# Minibinder substitutions against a Bet v I/major latex protein

Target, a Bet v I/Major latex protein domain-containing protein from Saliceae: MDCLQENFFETPVHLFSGFAPRSRKVVETPIQCSTTAFYKFFKKQANFLPNVCGSVVQTIGLVDSNKSWVNTVGSRKVIEILSAESCRDTAEKFKYIVEAIDDRSRKITYKLLEGSLLQLYDNFTVTLQVTSASTAKWTIEYQKKKPTSEDPDFYLKLFPTINATVDIYLRSNDD

Starting minibinder, 64 residues: MSNREKAELAIKNVYFLAERKFKMTEKKKEIMKKIWKLIEKYEKGKATDEDMKELADLFKELMQ

In silico complex, binder last:
């Protein structure tokens, strides 16, 4: 009669592990520049982000300073972003790696390697897709370390500004 | 980019900062006051090319 008290409760199971649910949040806004140009900006020109969207991206740098700004799978960067927890003068530093690229669908996936978000979340990824409907869609996926923790809405809400400023920049350059 | 285009990007960033009500040091508050005066000139259609360059430069200083 060794397992029957599990009728309405989770059974203690020695195989029980890695059960945190994976959460997904999406923000999508229209762009007016060409979809190819918007994608190319993030694929090849991310070094322009501090000049284009300095209210969000304070700095961005290559982890390996002798590498190209053209993203390939395995490209690593350090980015400083406006802090969620302190005055505006304090930026949060994150290290990330490009985990996947699909040029056909204009899609890039970034995985967080270091930064304060990893105190609260596991397997934090950000995916940009520039859709055929002329939108820039950002998807954040993560697992909460504690189920009662808040979602990372502060960071999700930065992407509309990134989209708008990059779009303005590219329209001024593309006519 | 032209000075006007640089300034317009800076203005978009400044509006984002204001919307979010981020705290600023006293030094940054002084820079922001100068930026807002230039934004006012821009909105009234009175900003010169030099004003637009100054706005963009002040925004870069603000973000340092």
């Amino acid at each position: 009669m060794d397992c029957l008290q599990e009728n309405f409760f989770e059974t203690p199971v020695h195989l029980f592990s890695g059960f945190a649910p994976r959460s997904r949040k999406v923000v999508e806004t229209p762009i007016q520049c060409s979809t190819t140009a918007f994608y190319k900006f993030f694929k090849k020109q991310a070094n322009f982000l501090p000049n284009v969207c300095g209210s969000v991206v304070q700095t961005i740098g290559l982890v390996d300073s002798n590498k190209s700004w053209v993203n390939t799978v395995g490209s690593r960067k350090v980015i400083e972003i406006l802090s969620a927890e302190s005055c505006r003068d304090t930026a949060e530093k994150f290290k990330y790696i490009v985990e996947a690229i699909d040029d056909r669908s204009r899609k890039i996936t970034y995985k967080l390697l270091e930064g304060s978000l990893l105190q609260l979340y596991d397997n934090f990824t950000v995916t940009l897709q520039v859709t055929s409907a002329s939108t820039a869609k950002w998807t954040i996926e993560y697992q909460k370390k504690k189920p009662t923790s808040e979602d990372p809405d502060f960071y999700l809400k930065l992407f509309p500004t990134i989209n708008a400023t990059v779009d303005i920049y590219l329209r001024s350059n593309d006519d | 980019m032209s000075n006007r285009e640089k300034a317009e990007l800076a203005i978009k960033n400044v509006y984002f900062l204001a919307e979010r009500k981020f705290k600023m040091t006293e030094k940054k508050k002084e820079i922001m006051k100068k930026i807002w005066k230039l934004i006012e000139k821009y909105e009234k259609g009175k900003a010169t090319d030099e004003d637009m360059k100054e706005l963009a430069d002040l925004f870069k200083e603000l973000m340092q």

The target site includes a helical face running from Phe154 to Ser172, the Val52 to Val56 segment, and a loop around Leu82 to Arg88. All structures and binding outcomes here come from computation rather than experiment. Each candidate is made from the incumbent, the best design so far, and compared with it. Its substitutions carry forward only if it takes the incumbent's place.

1. Binder Asn13, in helix 1, hydrogen-bonds to the backbone of target Val52, Gly54 and Ser55, while binder Phe22, in a loop, meets target Leu82 and Arg88. How would you describe the impact of N13I with F22Y? Prediction: Negative, most likely. No reliable pose emerges. Isoleucine's side chain cannot hydrogen-bond, but either substitution could be responsible.

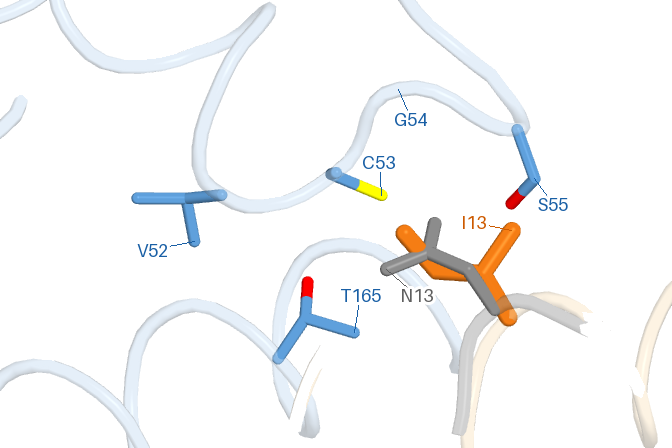
N13I overlaid on the earlier pose, with the old side chain gray, the new one orange, and target Val52, Gly54 and Ser55 blue. Only one of the repeated predictions is pictured each time, with dashes for its possible hydrogen bonds; the text follows the consensus of the predictions, so the two can differ.

2. Binder Arg20, in helix 1, rests against target Lys157 and hydrogen-bonds to its backbone. Is R20Y likely to harm binding? Prediction: Yes, likely harmful. The binder's placement is uncertain. A rigid ring may fit here less well than a flexible chain.

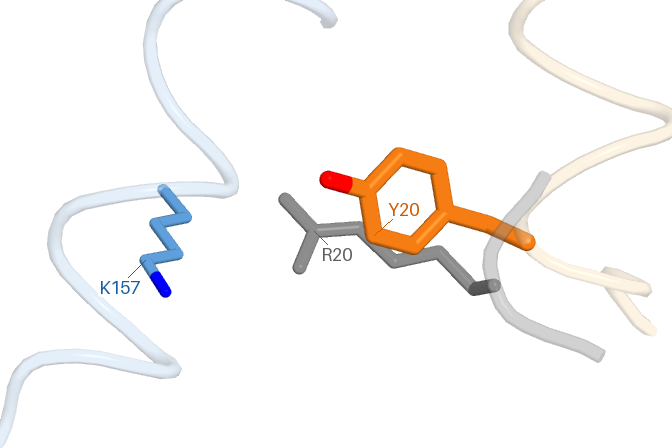
R20Y beside target Lys157.

3. Binder Lys28, in helix 2, forms a salt bridge with target Asp89. Would you expect K28G to help engagement? Prediction: No, it should hinder it. The complex is not confidently modelled. Glycine removes the charge and may also loosen the helix.

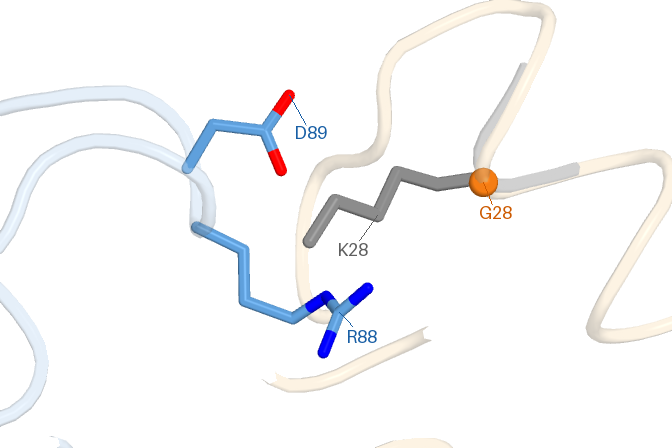
K28G overlaid on the earlier pose, near target Arg88 and Asp89.

4. Consider F59A, where binder helix 3 only grazes target Gly54 and Ser55. Does it raise, lower, or preserve binding? Prediction: Lowers it. There is no dependable pose, which such light contact does not explain. The ring may support the binder's own fold.

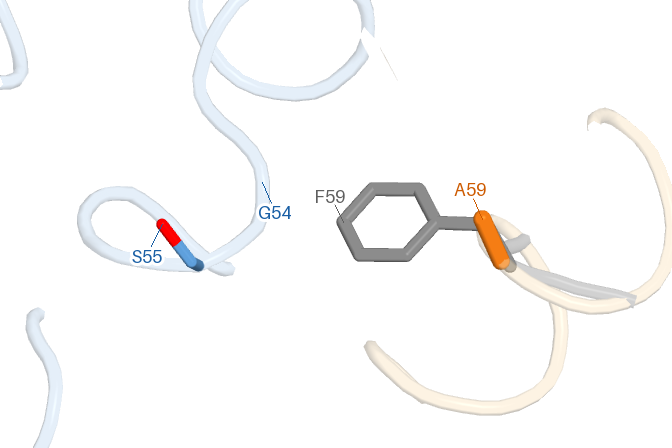
F59A overlaid on the earlier pose, near target Gly54 and Ser55.

5. In binder helix 1, Leu9 contacts target Thr165 and Ile168, and Phe16 contacts target Ser55, Val56, Leu158 and Thr161. Does L9R with F16A strengthen the binder's hold? Prediction: No, binding gets weaker. The pose is unresolved. Both substitutions plausibly cost hydrophobic packing, though their effects cannot be separated.

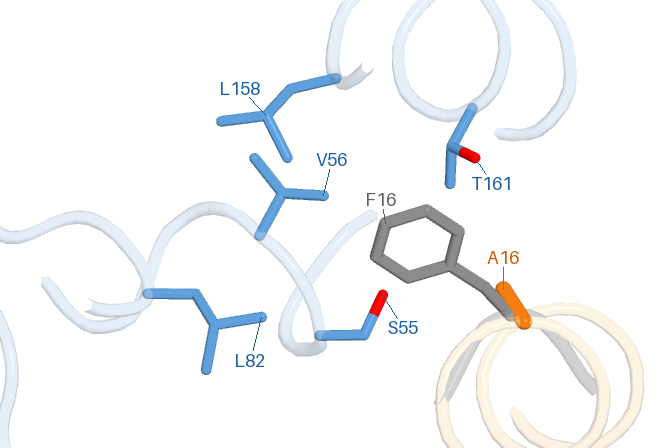
F16A overlaid on the earlier pose, near target Val56, Leu158 and Thr161.

6. Binder Phe22 lies against target Leu82 and Arg88, and binder Met63, in helix 3, against target Gly54. Say we introduce F22I and M63T: gain, loss, or no real change? Prediction: Loss. No clear pose results. Shorter, branched side chains may fail to reach the target at either position.

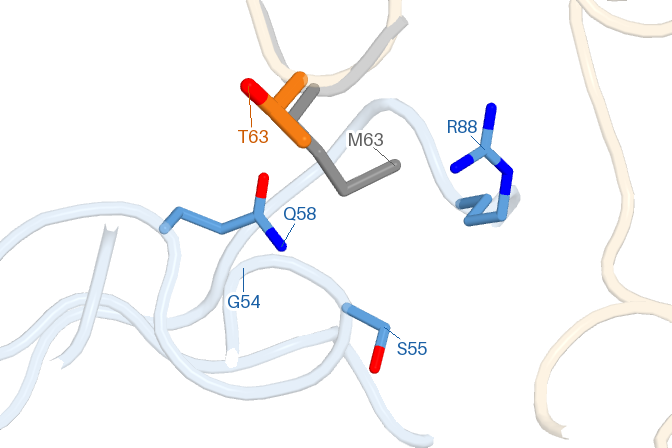
M63T overlaid on the earlier pose, near target Gly54 and Ser55.

7. M63Q alone changes that same binder contact with target Gly54. How would you describe its impact? Prediction: Negative, most likely. The bound arrangement is uncertain. Glutamine has roughly methionine's reach, so nonpolar character may matter here.

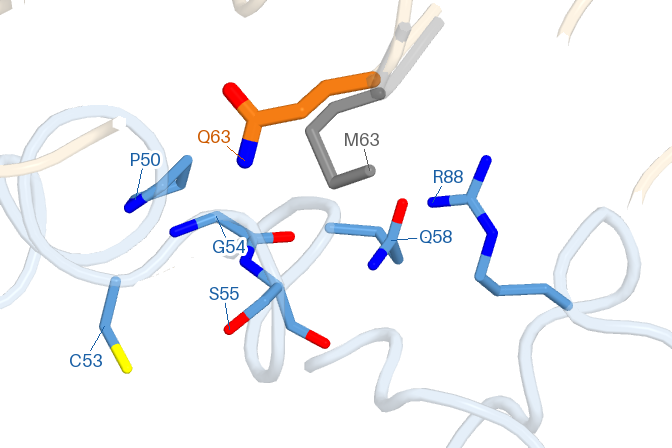
M63Q overlaid on the earlier pose, near target Cys53, Gly54 and Ser55.

8. Binder Asn13 hydrogen-bonds to the target backbone around Gly54, and binder Lys28 pairs with target Asp89. Is N13Y with K28Y likely to be harmful? Prediction: Yes, likely harmful. No trustworthy pose appears. Crowding at binder position 13, loss of the salt bridge, or both could explain it.

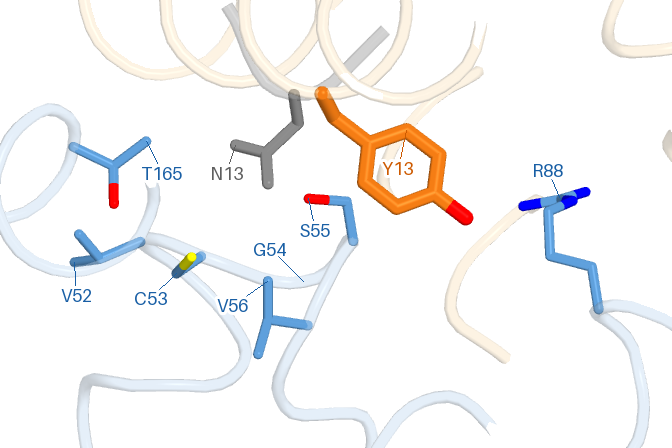
N13Y overlaid on the earlier pose, near target Val52 to Val56.

9. Binder Glu5, early in helix 1, touches target Ser172. Would you expect E5T to help engagement? Prediction: Yes, it should help greatly, and this candidate becomes the incumbent. Thr5 keeps the contact, while binder Ser2 gains backbone and side-chain hydrogen bonds to target Asp174. A small, neutral residue may let this end of the binder approach the target's acidic tail.

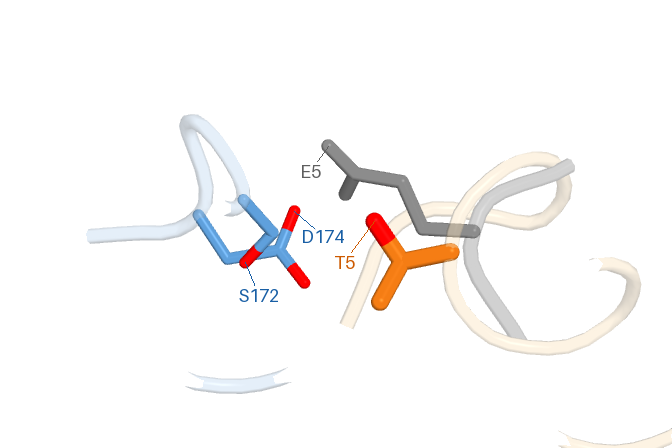
E5T with target Ser172 and Asp174.

10. Binder Arg20 now contacts target Phe154 and hydrogen-bonds to the backbone of target Lys157. Does R20M raise, lower, or preserve binding? Prediction: Raises it, so R20M joins E5T in the incumbent. Met20 lies against both target residues. Elsewhere, binder Ser2 loses its side-chain bond to target Asp174, and binder Leu9 loses contact with target Tyr169. A flexible, nonpolar chain may fit the phenyl ring and lysine's hydrocarbon stem better than arginine or tyrosine does.

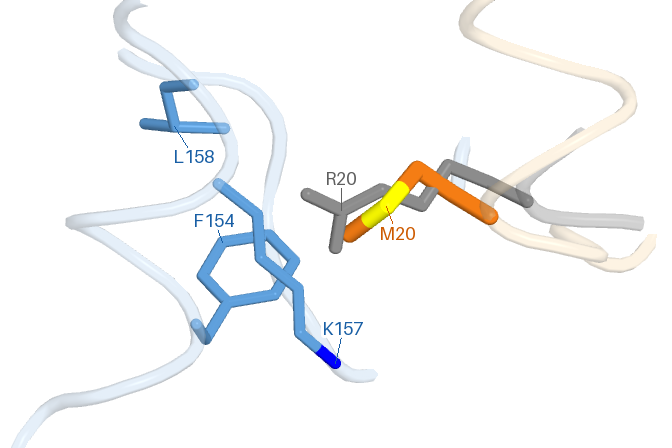
R20M with target Phe154, Lys157 and Leu158.

11. Binder Leu17, in helix 1, sits against target Ser55. Does L17F strengthen the binder's hold? Prediction: No, binding gets weaker. Phe17 keeps that contact and also reaches target Leu82, so the contacts do not explain the decline.

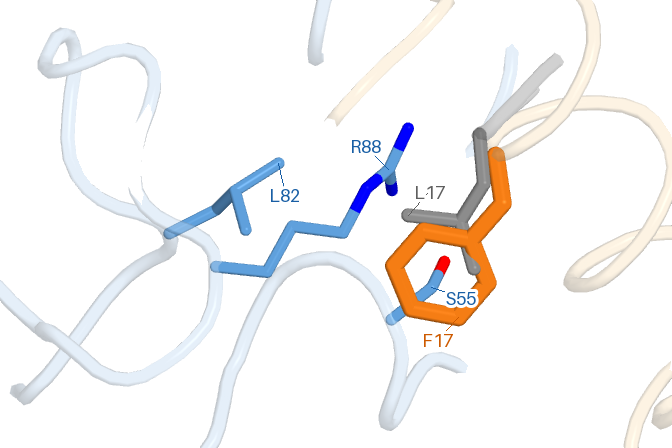
L17F with target Ser55, Leu82 and Arg88.

12. Binder Glu8, in helix 1, only brushes target Ile168. Say we introduce E8D: gain, loss, or no real change? Prediction: No real change, and the incumbent keeps Glu8. Aspartate is just as peripheral and carries the same charge, which probably accounts for the result.

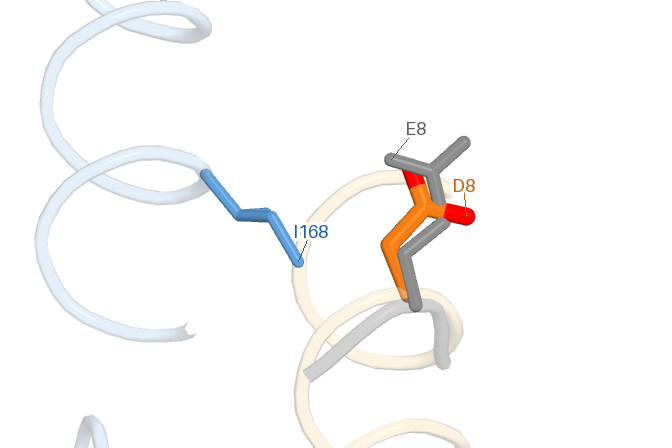
E8D beside target Ile168.

13. Binder Phe16 nestles against target Val56, Leu158 and Thr161. How would you describe the impact of F16L? Prediction: Strongly negative, most likely. The pose shifts, Leu16 meets target Ile168 instead, and binder Asn13 loses its hydrogen bond to the backbone of target Gly54. The large ring seems to anchor the helix in a way that smaller side chains cannot.

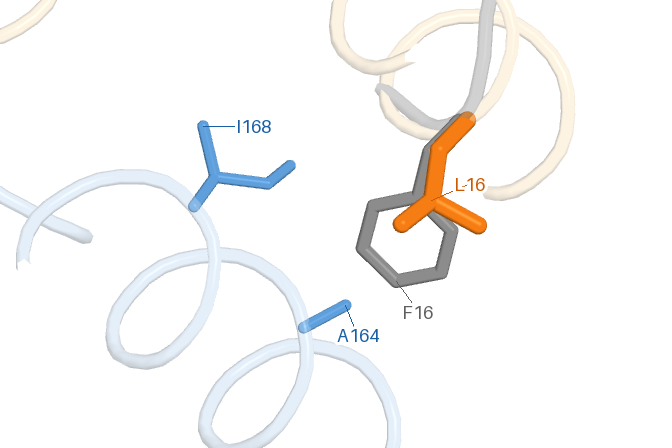
F16L with the old binder overlaid on the new pose, near target Ala164 and Ile168.

14. Binder Asn13 bonds to the backbone of target Val52, Gly54 and Ser55, while binder Phe22 now touches target Leu82 and Ala84. Is N13D with F22M likely to be harmful? Prediction: Yes, likely very harmful. The binder cannot be placed reliably. Aspartate lacks the amide that donates hydrogen bonds to backbone carbonyls, though losing the Phe22 ring may also contribute.

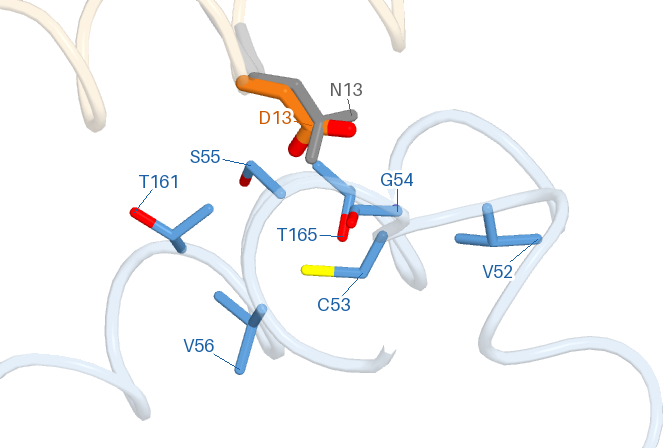
N13D overlaid on the earlier pose, near target Val52 to Val56.

15. Binder Leu9 fits among target Val52, Thr165 and Ile168. Would you expect L9F to help engagement? Prediction: No, it should hinder it severely. No convincing pose is found. Phenylalanine is also hydrophobic, so its size or flat shape is the likely problem.

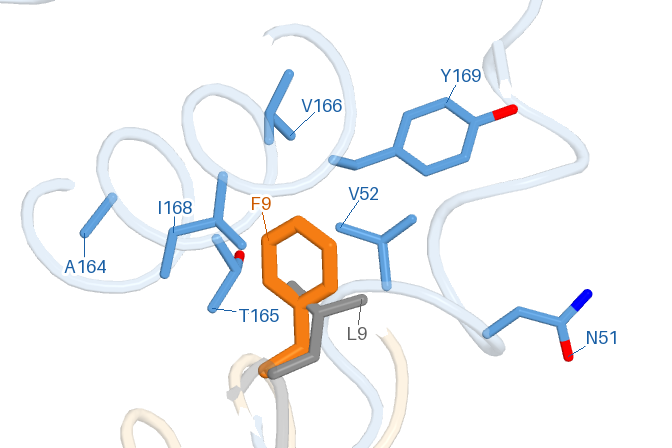
L9F overlaid on the earlier pose, near target Val52, Thr165 and Ile168.

16. Binder Lys12, in helix 1, contacts target Ala164, Thr165 and Ile168, while binder Thr25, in a loop, skims target Asp89. Consider K12V with T25N: does the pair raise, lower, or preserve binding? Prediction: Raises it, and both enter the incumbent. Val12 touches only target Thr165, and Asn25 makes no consistent target contact. A compact, uncharged residue may suit the target helix, but neither substitution can be credited alone.

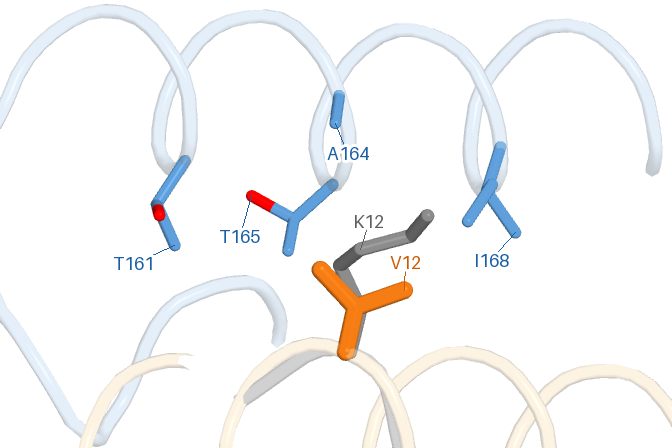
K12V with target Ala164, Thr165 and Ile168.

17. Binder Leu9 still lies among target Val52, Thr165 and Ile168. Does L9K strengthen the binder's hold? Prediction: No, binding gets much weaker. The pose is in doubt. Burying a charge in this largely nonpolar patch is probably costly, consistent with the candidate containing L9R.

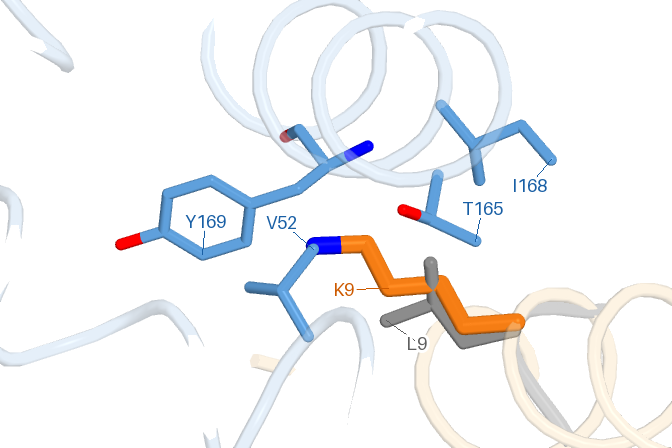
L9K overlaid on the earlier pose, near target Val52, Thr165 and Ile168.

The best design overall carries E5T, K12V, R20M and T25N. It has a confidently modelled interface and is predicted to bind far better than the start.

Final sequence: MSNRTKAELAIVNVYFLAEMKFKMNEKKKEIMKKIWKLIEKYEKGKATDEDMKELADLFKELMQ

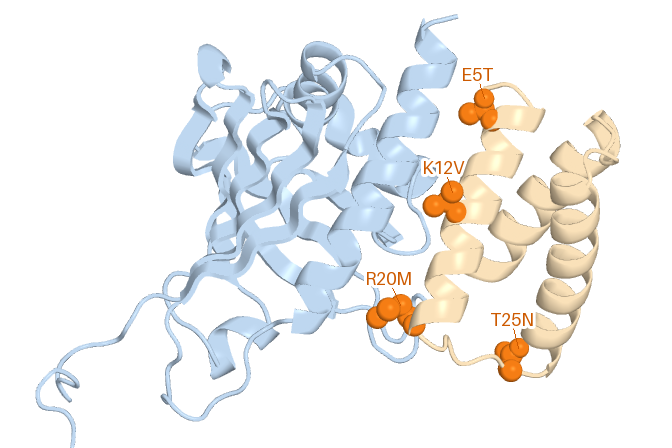
The final complex, with the target pale blue, the binder pale orange, and side chains that differ from the start as orange spheres.

Against this target, the predictions favor an interface carried by binder helix 1. Position 9 prefers leucine against target Val52, Thr165 and Ile168, and position 16 prefers phenylalanine against target Val56, Leu82, Leu158 and Thr161. Between them, binder Asn13 supplies hydrogen bonds to the target backbone, although it and binder Phe22 are varied only in paired substitutions.

Around this core, the predictions favor a binder with small, neutral Thr5, aliphatic Leu17, flexible, nonpolar Met20, and Val12 together with Asn25. They also favor keeping Lys28, Phe59 and Met63, judging from variants of the starting design. They disfavor a charge or ring at position 9, a smaller side chain at 16, and aromatic bulk at 17 or 20.